Designing a nanobody against a murein L,D-transpeptidase

The target is a murein L,D-transpeptidase from the Terrabacteria group, possibly a single domain of it: MNSDKTLTQLIDGPIDKDKVKIVISKSKYKLTVFYNRKPVKDYMIVMGGDPVNDKRREGDKRTPEGELKVRDLYPHKSWSKFIWINYPTQASWQKHNQAKADGEISEGDTIGGEIGLHGVPVGNDQLVTDGVNWTTGCVSLTNKDVNEIYDVMKVGTPITITH

The starting binder is a nanobody of 124 residues: QVQLVESGGGLVQAGGSLRLSCAASRRFFLALNMAWFRQAPGKEREFVAKIRAVDDRTTYGDSVKGRFTISRDNAEYLVYLQMDSLKPEDTAVYYCAAVLPGSSSRDPELFDYWGQGTQVTVSS

Predicted structure:
Amino acid sequence: MNSDKTLTQLIDGPIDKDKVKIVISKSKYKLTVFYNRKPVKDYMIVMGGDPVNDKRREGDKRTPEGELKVRDLYPHKSWSKFIWINYPTQASWQKHNQAKADGEISEGDTIGGEIGLHGVPVGNDQLVTDGVNWTTGCVSLTNKDVNEIYDVMKVGTPITITH
Amino acid sequence: QVQLVESGGGLVQAGGSLRLSCAASRRFFLALNMAWFRQAPGKEREFVAKIRAVDDRTTYGDSVKGRFTISRDNAEYLVYLQMDSLKPEDTAVYYCAAVLPGSSSRDPELFDYWGQGTQVTVSS
């Protein structure tokens, strides 16, 4: 599933963060790091409590799909690292507003926000390895894995999240 | 799975201070967004304060800004509500509430875990 080799062992030479792209498949519980347009390594992830459907509102427990970017990132005392993504995007708002127009959600529902990638509470890697969708929309990795991907990311790193 | 237990409620004179505590289950404590809500008789639950797990950012209801402070003690798995300059209209049952990451809401329906509540009574 995950390679025993680190990203630096799999990538020749110094890592240029401008060449990094992240692709997340919700249905496969998988995050793939791409470098220079080629897949390098897969990581297991878990997500919000409704792992099937695309996010439409705050509180739906869904992880948003689409073309996103890292908004901010930093070390986190409880979850090892936290990587903010730029949900809601303009595309997120289009989906949210269409869901209201279709009667899928209520007129008073808010779009939400504060979605990111992060680790787990210390000693709780089994949440990820057991496939437990424990967040309300964030993507969660083991603490080892989030530390590894963090080292190749920066503000602006593209992240695609698909079904 | 997450249990929340409030303490520290009681009777206090207007202008006084009181500190509420909320003990939370150790396993998820550091991941929980924690909040205080209150409910006076015949009224809906009102948002009081929230502390965000990701960065400890705090937010407050308009009626308590400047008078109340939410904080957390990660070593003891406690969240506090320091209430200063208390008024009779602060009289209510105060509830500790929690939700896992990915929600920024002040809406009580979006919080998954709740304590039993503790009574605060502010006399004239």
């Amino acid at each position: 599933m995950n390679s025993d080799k680190t990203l630096t062992q799999l990538i020749d030479g110094p890592i240029d963060k401008d060449k990094v792209k992240i692709v997340i498949s919700k249905s496969k519980y998988k995050l793939t790091v791409f470098y220079n347009r080629k897949p390098v390594k897969d990581y297991m992830i878990v997500m919000g409590g409704d792992p099937v459907n695309d996010k439409r509102r705050e509180g739906d427990k869904r992880t948003p799909e689409g073309e996103l970017k890292v908004r901010d990132l930093y070390p986190h005392k409880s979850w090892s690292k936290f990587i903010w993504i730029n949900y809601p995007t303009q595309a997120s708002w289009q989906k949210h507003n269409q869901a209201k127009a279709d009667g899928e959600i209520s007129e008073g529902d808010t779009i939400g926000g504060e979605i990111g990638l992060h680790g787990v509470p210390v000693g709780n890697d089994q949440l990820v390895t057991d496939g437990v969708n424990w967040t309300t929309g964030c993507v969660s990795l083991t603490n080892k894995d989030v530390n590894e991907i963090y080292d190749v990311m920066k503000v602006g790193t593209p992240i695609t999240i698909t079904h | 799975q997450v249990q929340l237990v409030e303490s520290g409620g009681g009777l206090v004179q207007a202008g006084g201070s009181l500190r509420l505590s909320c003990a939370a289950s150790r396993r998820f404590f550091l991941a929980l967004n924690m909040a205080w809500f209150r409910q006076a008789p015949g009224k809906e639950r009102e948002f009081v304060a929230k502390i965000r797990a990701v960065d400890d950012r705090t937010t407050y209801g308009d009626s308590v800004k400047g008078r109340f402070t939410i904080s957390r003690d990660n070593a003891e798995y406690l969240v506090y509500l320091q209430m200063d300059s208390l008024k009779p209209e602060d009289t209510a049952v105060y509830y500790c509430a929690a939700v896992l990451p990915g929600s920024s809401s002040r809406d009580p329906e979006l919080f998954d875990y709740w304590g039993q509540g503790t009574q605060v009574t502010v006399s004239s």

The target site combines an aromatic surface (His76, Trp79, Phe82, Trp84, Trp134), a loop running through Thr136, and charged residues including Lys55, Glu58, Lys61 and Glu114. Numbering is sequential along each chain and follows no antibody scheme. All structures and binding changes here come from a model's predictions, with nothing measured. Each mutant is compared with the parent sequence, meaning the best design so far, and mutations always refer to the binder.

1. What does Ala31Val/Val54Leu do? In CDR1, Ala31 rests on the target's Trp79 and Trp134. In CDR2, Val54 lies against the target's Trp79, Phe82 and Trp84, and its backbone hydrogen-bonds to His76. The mutant is predicted to bind more weakly, so the parent sequence stays. The model finds no reliable pose. Both side chains grow, and one or both may crowd the aromatic surface.

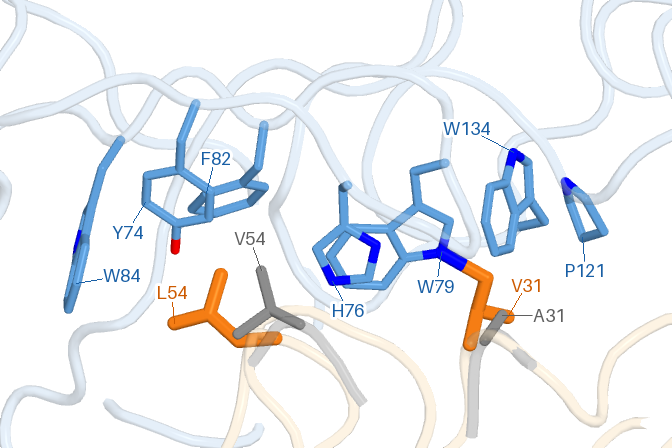
Val54Leu and Ala31Val near the target's Trp79, Phe82 and Trp134, with old side chains gray, new ones orange and target residues blue. Here and below, any dashes link polar atoms that lie close in one sampled model; some don't hold up in repeat predictions, and the text doesn't count them.

2. How does Phe28Tyr/Arg52Lys/Leu110Phe fare? Phe28 in CDR1 touches the target's Pro121, Leu127 and Trp134. Arg52 in CDR2 lies on the target's Trp84 and forms a salt bridge with Glu114, while Leu110 in CDR3 meets its Glu58. Predicted binding is sharply reduced, and the mutations are dropped. With no dependable pose, the cause is unclear. Each swap looks conservative, but an added hydroxyl, a shorter cation or a rigid ring can each upset a close fit.

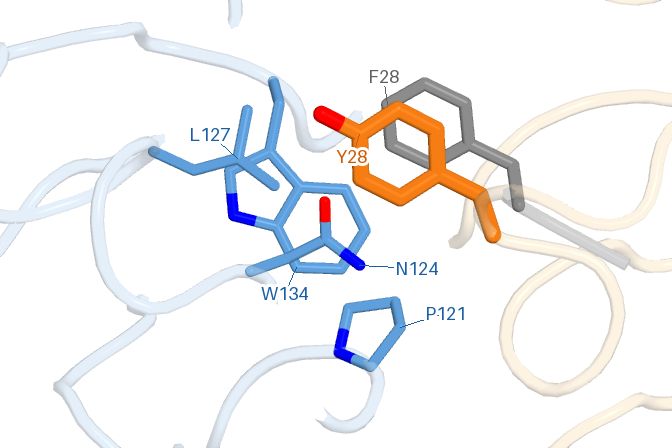
Phe28Tyr, overlaid on the parent's pose, with the target's Pro121, Leu127 and Trp134.

3. What follows from Pro101Ile/Ser103Thr in CDR3? Pro101 sits on the target's Trp79 and Trp134, and Ser103 hydrogen-bonds to its Glu58. Both bond through their backbones to the target's Thr136. The predicted effect is positive, and this becomes the parent sequence. Ile101 contacts the target's Trp79, Phe82 and His118, while Thr103 leans on Glu58 and adds a side-chain hydrogen bond to Thr136. These gains may outweigh the backbone bonds lost at binder positions 53, 101 and 102, though neither mutation can be credited separately.

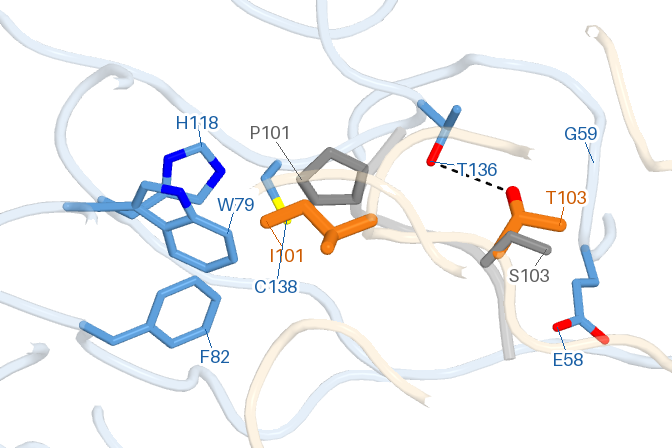
Pro101Ile and Ser103Thr with the target's Glu58, Trp79, Phe82, His118 and Thr136.

4. What about Leu30Asn/Leu100Gly/Ile101Pro? Leu30 in CDR1 touches the target's Ser78. Leu100 lies on the target's Trp134 and Ile101 on its Trp79, Phe82 and His118, both with backbone bonds to Thr136. This combination is expected to help, and all three mutations carry forward. The backbone of Asn30 bonds to the target's Ser78 and Trp79. The restored Pro101 nestles among the target's Trp79, His118, Trp134, Thr135 and Cys138, and regains its backbone-to-backbone bond with Thr136. Flexible glycine beside rigid proline may let the loop settle more deeply, so the value of proline could depend on its neighbors.

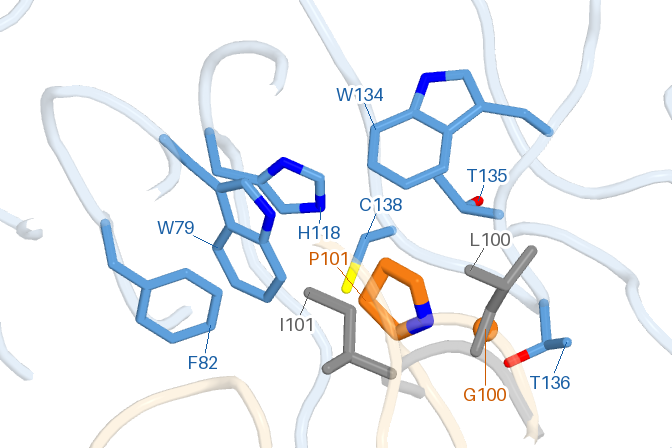
Ile101Pro and Leu100Gly with the target's Trp79, His118, Trp134 and Thr136.

5. How does Phe28Leu/Asp55Glu/Ser104Arg compare? Phe28 now rests on the target's Leu127, and Asp55 in CDR2 only grazes its Tyr74 and His76. Ser104 in CDR3 hydrogen-bonds to the target's Glu58 and touches Glu114. The mutant is predicted to bind much more weakly and is set aside. No trustworthy pose emerges. Arginine would complement the nearby glutamates in charge, but may be too long for the space serine occupies.

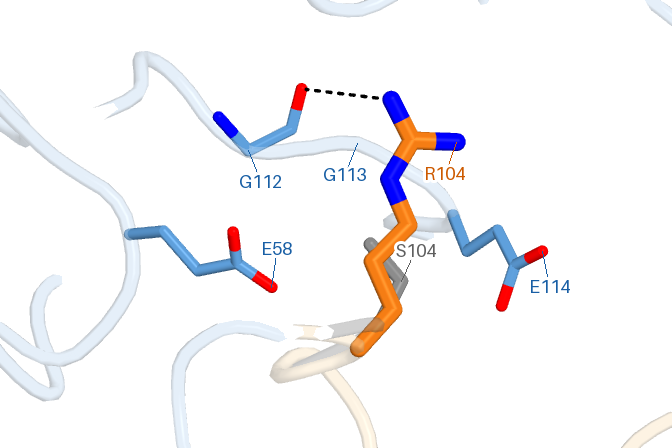
Ser104Arg with the target's Glu58, Gly112, Gly113 and Glu114.

6. What happens with Ala31Trp/Gly102Trp/Ser105Ile? Ala31 sits against the target's Trp79, Pro121 and Trp134. In CDR3, Gly102 skims the target's Gly113 to Ile115 and Thr136 to Cys138, and the backbone of Ser105 bonds to its Glu58. The predicted effect is strongly negative, leaving the parent sequence in place. The model cannot place this binder with confidence. Crowding is plausible, since tryptophans replace two very small residues close to the target.

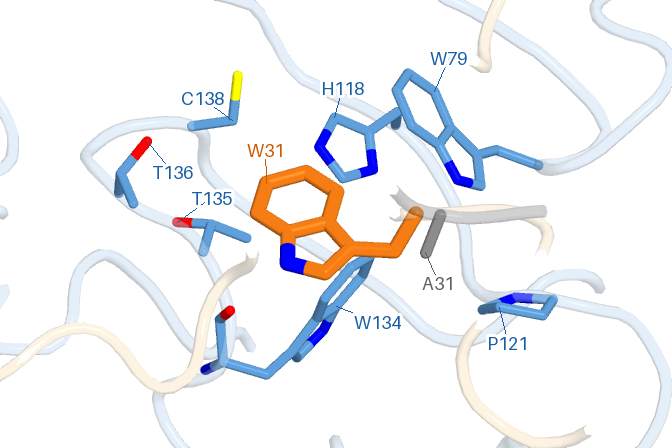
Ala31Trp, overlaid on the parent's pose, with the target's Trp79, Pro121 and Trp134.

7. What is the effect of Phe28Tyr/Thr103Val/Ser105Thr? Phe28 contacts the target's Leu127. Thr103 touches the target's Glu58 and bonds to Thr136 through both backbone and side chain, while Ser105 makes its backbone bond to Glu58. The mutations are expected to hurt considerably and are not kept. Yet Tyr28 reaches the target's Pro121, Leu127 and Trp134, and Thr105 adds contact with Glu58. Val103 has threonine's shape without its hydroxyl, so the side-chain bond to the target's Thr136 disappears, and Pro101 also leaves the target's His118. These losses may contribute, but hardly explain so large a drop.

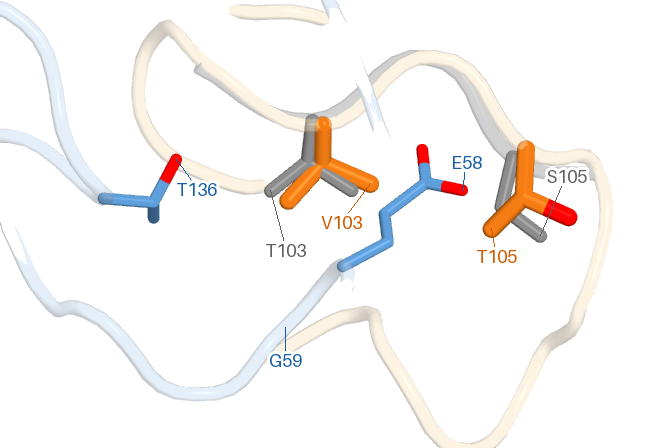
Thr103Val and Ser105Thr with the target's Glu58, Gly59 and Thr136.

8. Where does Asp55Leu/Gly102Tyr lead? Asp55 has only glancing contact with the target's Tyr74 and His76, as does Gly102 with the stretches around its Glu114 and Thr136. Predicted binding is greatly reduced, with no credible pose, and the parent sequence stands. A glycine that makes little contact need not mark spare room. It may be what allows the backbone to pass so near the target.

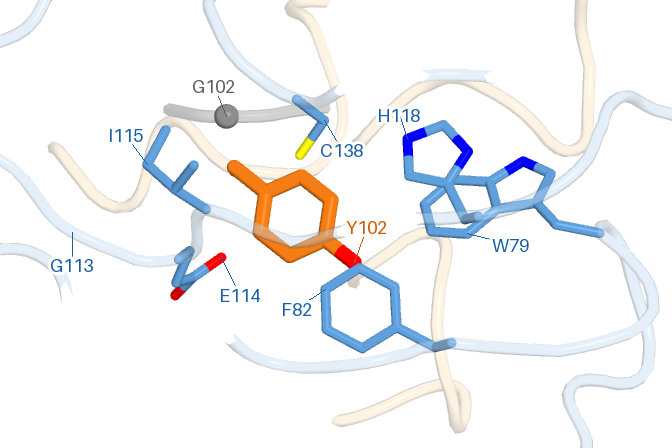
Gly102Tyr, overlaid on the parent's pose, with the target's Phe82, Glu114, His118 and Cys138.

9. What does Phe28Asp/Ser104Arg bring? Phe28 lies on the target's Leu127, and Ser104 bonds to its Glu58 beside Glu114. The pair is predicted to be very harmful and is discarded. The pose is uncertain. Aspartate would bring charge to a nonpolar patch, and arginine may again be too large, but their effects cannot be separated.

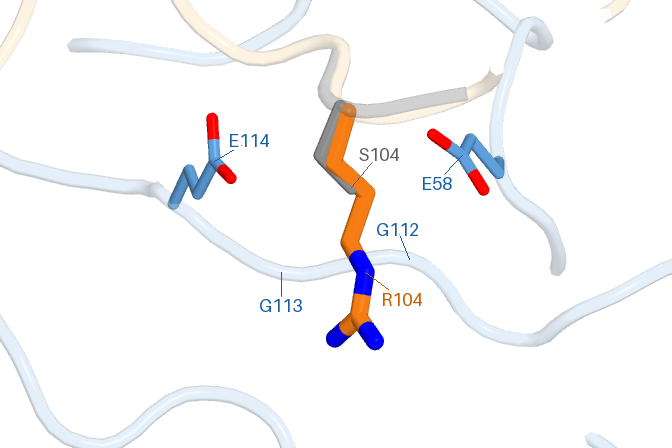
Ser104Arg beside the target's Glu58 and Glu114.

10. How does Ala31Ser/Asp55Glu/Gly102Glu turn out? Ala31 meets the target's Trp79, Pro121 and Trp134. Asp55 brushes the target's Tyr74 and His76, and Gly102 passes close to its Glu114 and Thr136. This mutant is predicted to bind far more weakly, so nothing carries forward. It has no reliable pose. Glu102 could add both bulk and repulsion near the target's Glu114, while Ser31 puts a polar group among rings.

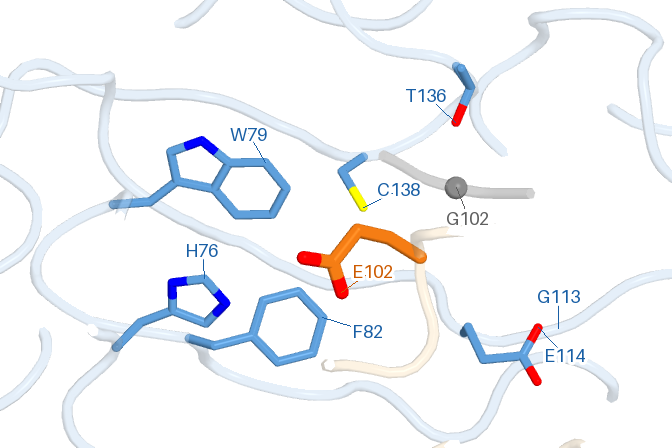
Gly102Glu with the target's Trp79, Phe82, Glu114 and Thr136.

11. What comes of Phe28Tyr/Ala31Tyr in CDR1? Phe28 touches the target's Leu127, and Ala31 fits against its Trp79, Pro121 and Trp134. The predicted effect is heavily negative, and the parent sequence is retained. The model settles on no convincing pose. Aromatic rings often pair well, but position 31 may have little room for one. Tyr28 recurs in poorly ranked mutants, though never alone.

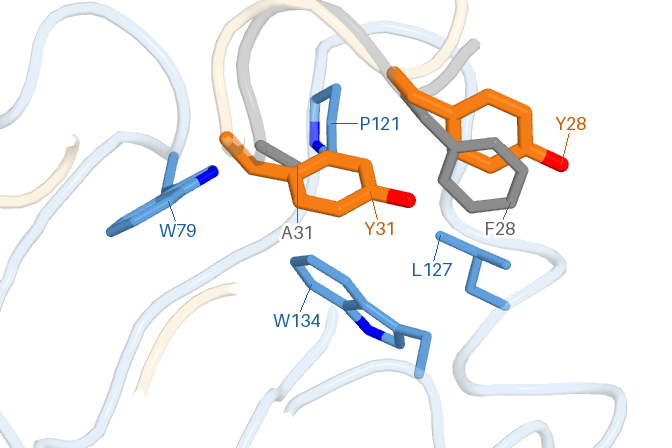
Ala31Tyr and Phe28Tyr with the target's Trp79, Pro121, Leu127 and Trp134.

12. What does Thr103Asp/Leu110Met do in CDR3? Thr103 touches the target's Glu58 and bonds to Thr136, while Leu110 rests on its Glu58 and Gly59. Predicted binding is improved, making this the new parent sequence. Asp103 forms a salt bridge with the target's Lys55 and hydrogen-bonds to the backbones of Gly59 and Gly113, while keeping its backbone bond to Thr136. Met110 lies along the target's Gly59, Lys61 and Thr136, with a backbone bond to Lys61. A few backbone bonds elsewhere are lost. Lysine and backbone amides probably suit a carboxylate despite the nearby glutamates, though flexible methionine may share the credit.

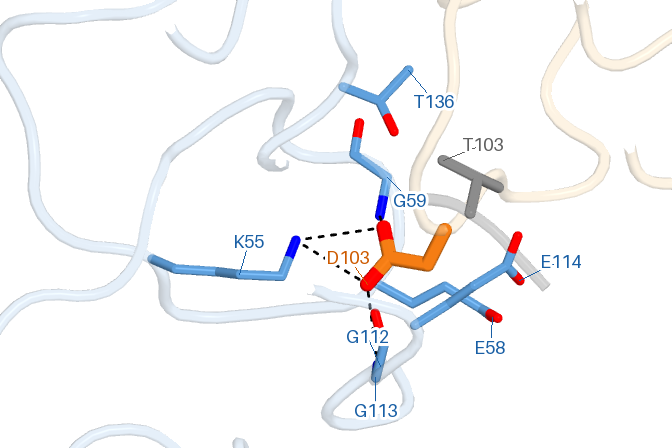
Thr103Asp with the target's Lys55, Glu58, Gly59, Gly113 and Thr136.

13. How does Arg26Lys/Asp103Leu perform? Arg26 in CDR1 has no lasting contact with the target, whereas Asp103 engages its Lys55, Gly59 and Gly113. The change is expected to hurt badly and is not adopted. No dependable pose is found. Leu103 is the likelier cause, since it resembles aspartate in shape but its side chain offers neither charge nor hydrogen bonds.

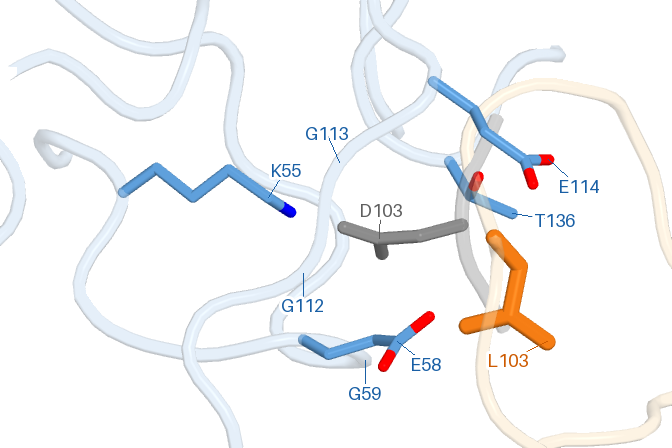
Asp103Leu with the target's Lys55, Gly59, Gly113 and Thr136.

14. What results from Arg52Tyr/Asp112Glu? Arg52 forms a salt bridge with the target's Glu114, and Asp112 in CDR3 forms one with its Lys61. Predicted binding is much reduced, so the parent sequence remains. Glu112 keeps its bridge, but Tyr52 merely rests on the target's Glu114. The binder's Arg57 now pairs with that glutamate, while the binder's Asp55 comes unfavorably close to it. Val99 and Met110 also lose contact with the target's Thr136. The likely costs are a poorer charge balance and a loosened CDR3.

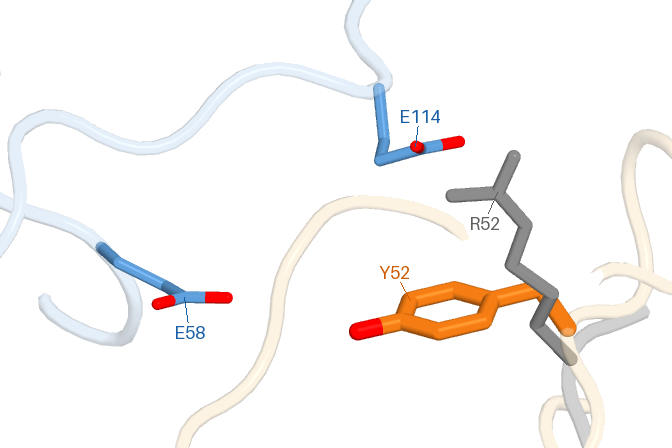
Arg52Tyr with the target's Glu58 and Glu114.

15. What happens with Asp103Ser/Met110Asp? Asp103 pairs with the target's Lys55 and bonds to Gly59 and Gly113, while Met110 lies against its Gly59, Lys61 and Thr136. The mutant is predicted to bind more weakly and is passed over. Ser103 retains only the backbone bond to the target's Thr136. Asp110 gains a salt bridge with the target's Arg57 and still touches Gly59, but leaves Lys61 and Thr136. The new bridge apparently does not repay the losses at both positions.

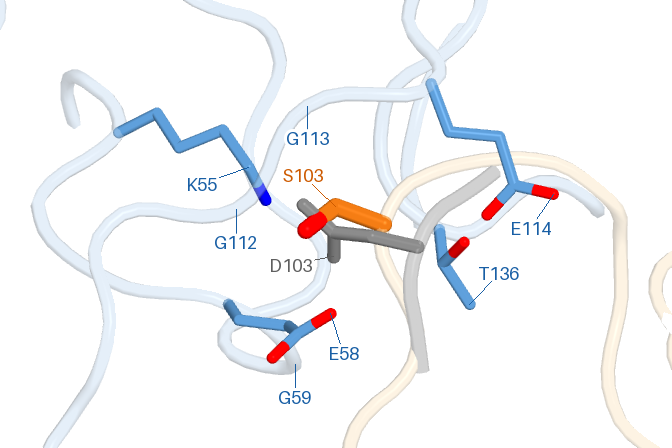
Asp103Ser with the target's Lys55, Gly59, Gly113 and Thr136.

16. How does Ala31Phe/Val54Glu fare? Ala31 touches the target's Trp79 and Pro121, with a backbone bond to Trp79. Val54 bonds through its backbone to the target's His76 and lies against Trp79, Phe82, Trp84 and Glu114. The pair is predicted to be very harmful, gives no reliable pose, and is dropped. Phe31 may be too bulky, and Glu54 would place a negative charge among aromatic rings and beside another glutamate.

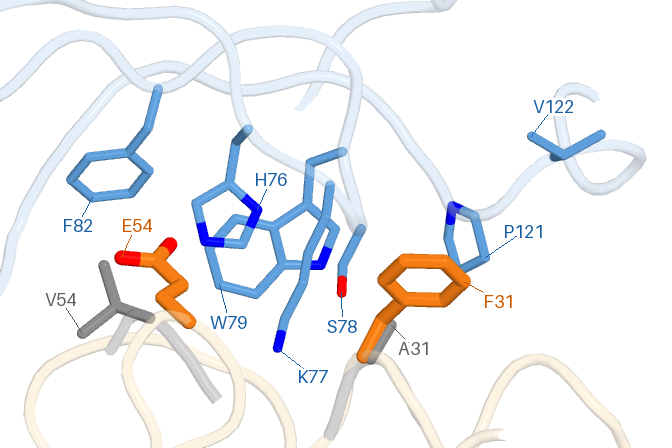
Val54Glu and Ala31Phe, overlaid on the parent's pose, with the target's His76, Trp79, Phe82 and Pro121.

The best design is mutant 12, which differs from the start by Leu30Asn/Leu100Gly/Ser103Asp/Leu110Met. It has a confidently modelled interface and is predicted to bind far more tightly than the starting nanobody: QVQLVESGGGLVQAGGSLRLSCAASRRFFNALNMAWFRQAPGKEREFVAKIRAVDDRTTYGDSVKGRFTISRDNAEYLVYLQMDSLKPEDTAVYYCAAVGPGDSSRDPEMFDYWGQGTQVTVSS

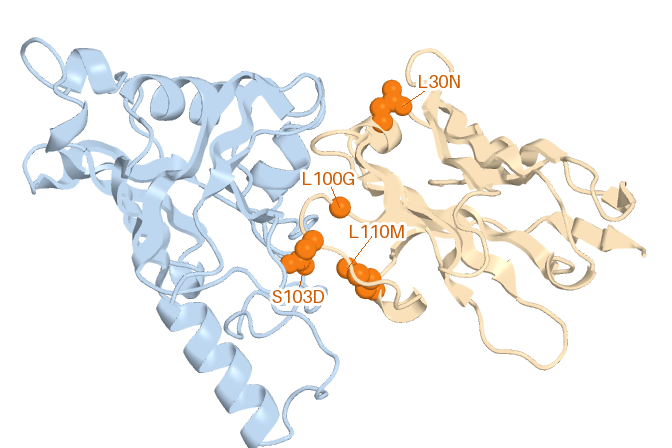
The whole final complex, with the target pale blue, the binder pale orange and side chains that differ from the start as orange spheres.

On the target's aromatic surface, the predictions favor nonpolar binder residues that fit closely: Phe28 against the target's Pro121 and Trp134, small Ala31 against Trp79, and Val54 among Trp79, Phe82 and Trp84. They favor a compact Gly100, Pro101 and Gly102 in CDR3, with the proline tucked against the target's Trp79, His118 and Trp134, and the backbone from 101 to 103 bonded to its Thr136.

On the charged side, they favor short, acidic Asp103 for the target's Lys55 and nearby backbone, Arg52 for its Glu114, and an acidic residue at 112 for its Lys61. Flexible Met110 covers the target's Gly59, Lys61 and Thr136.

They argue against larger side chains at binder positions 31, 102 and 104, negative charge at 28 or 54, nonpolar residues at 103, and replacing Arg52. Because every mutant combines mutations, these preferences for individual positions remain inferences.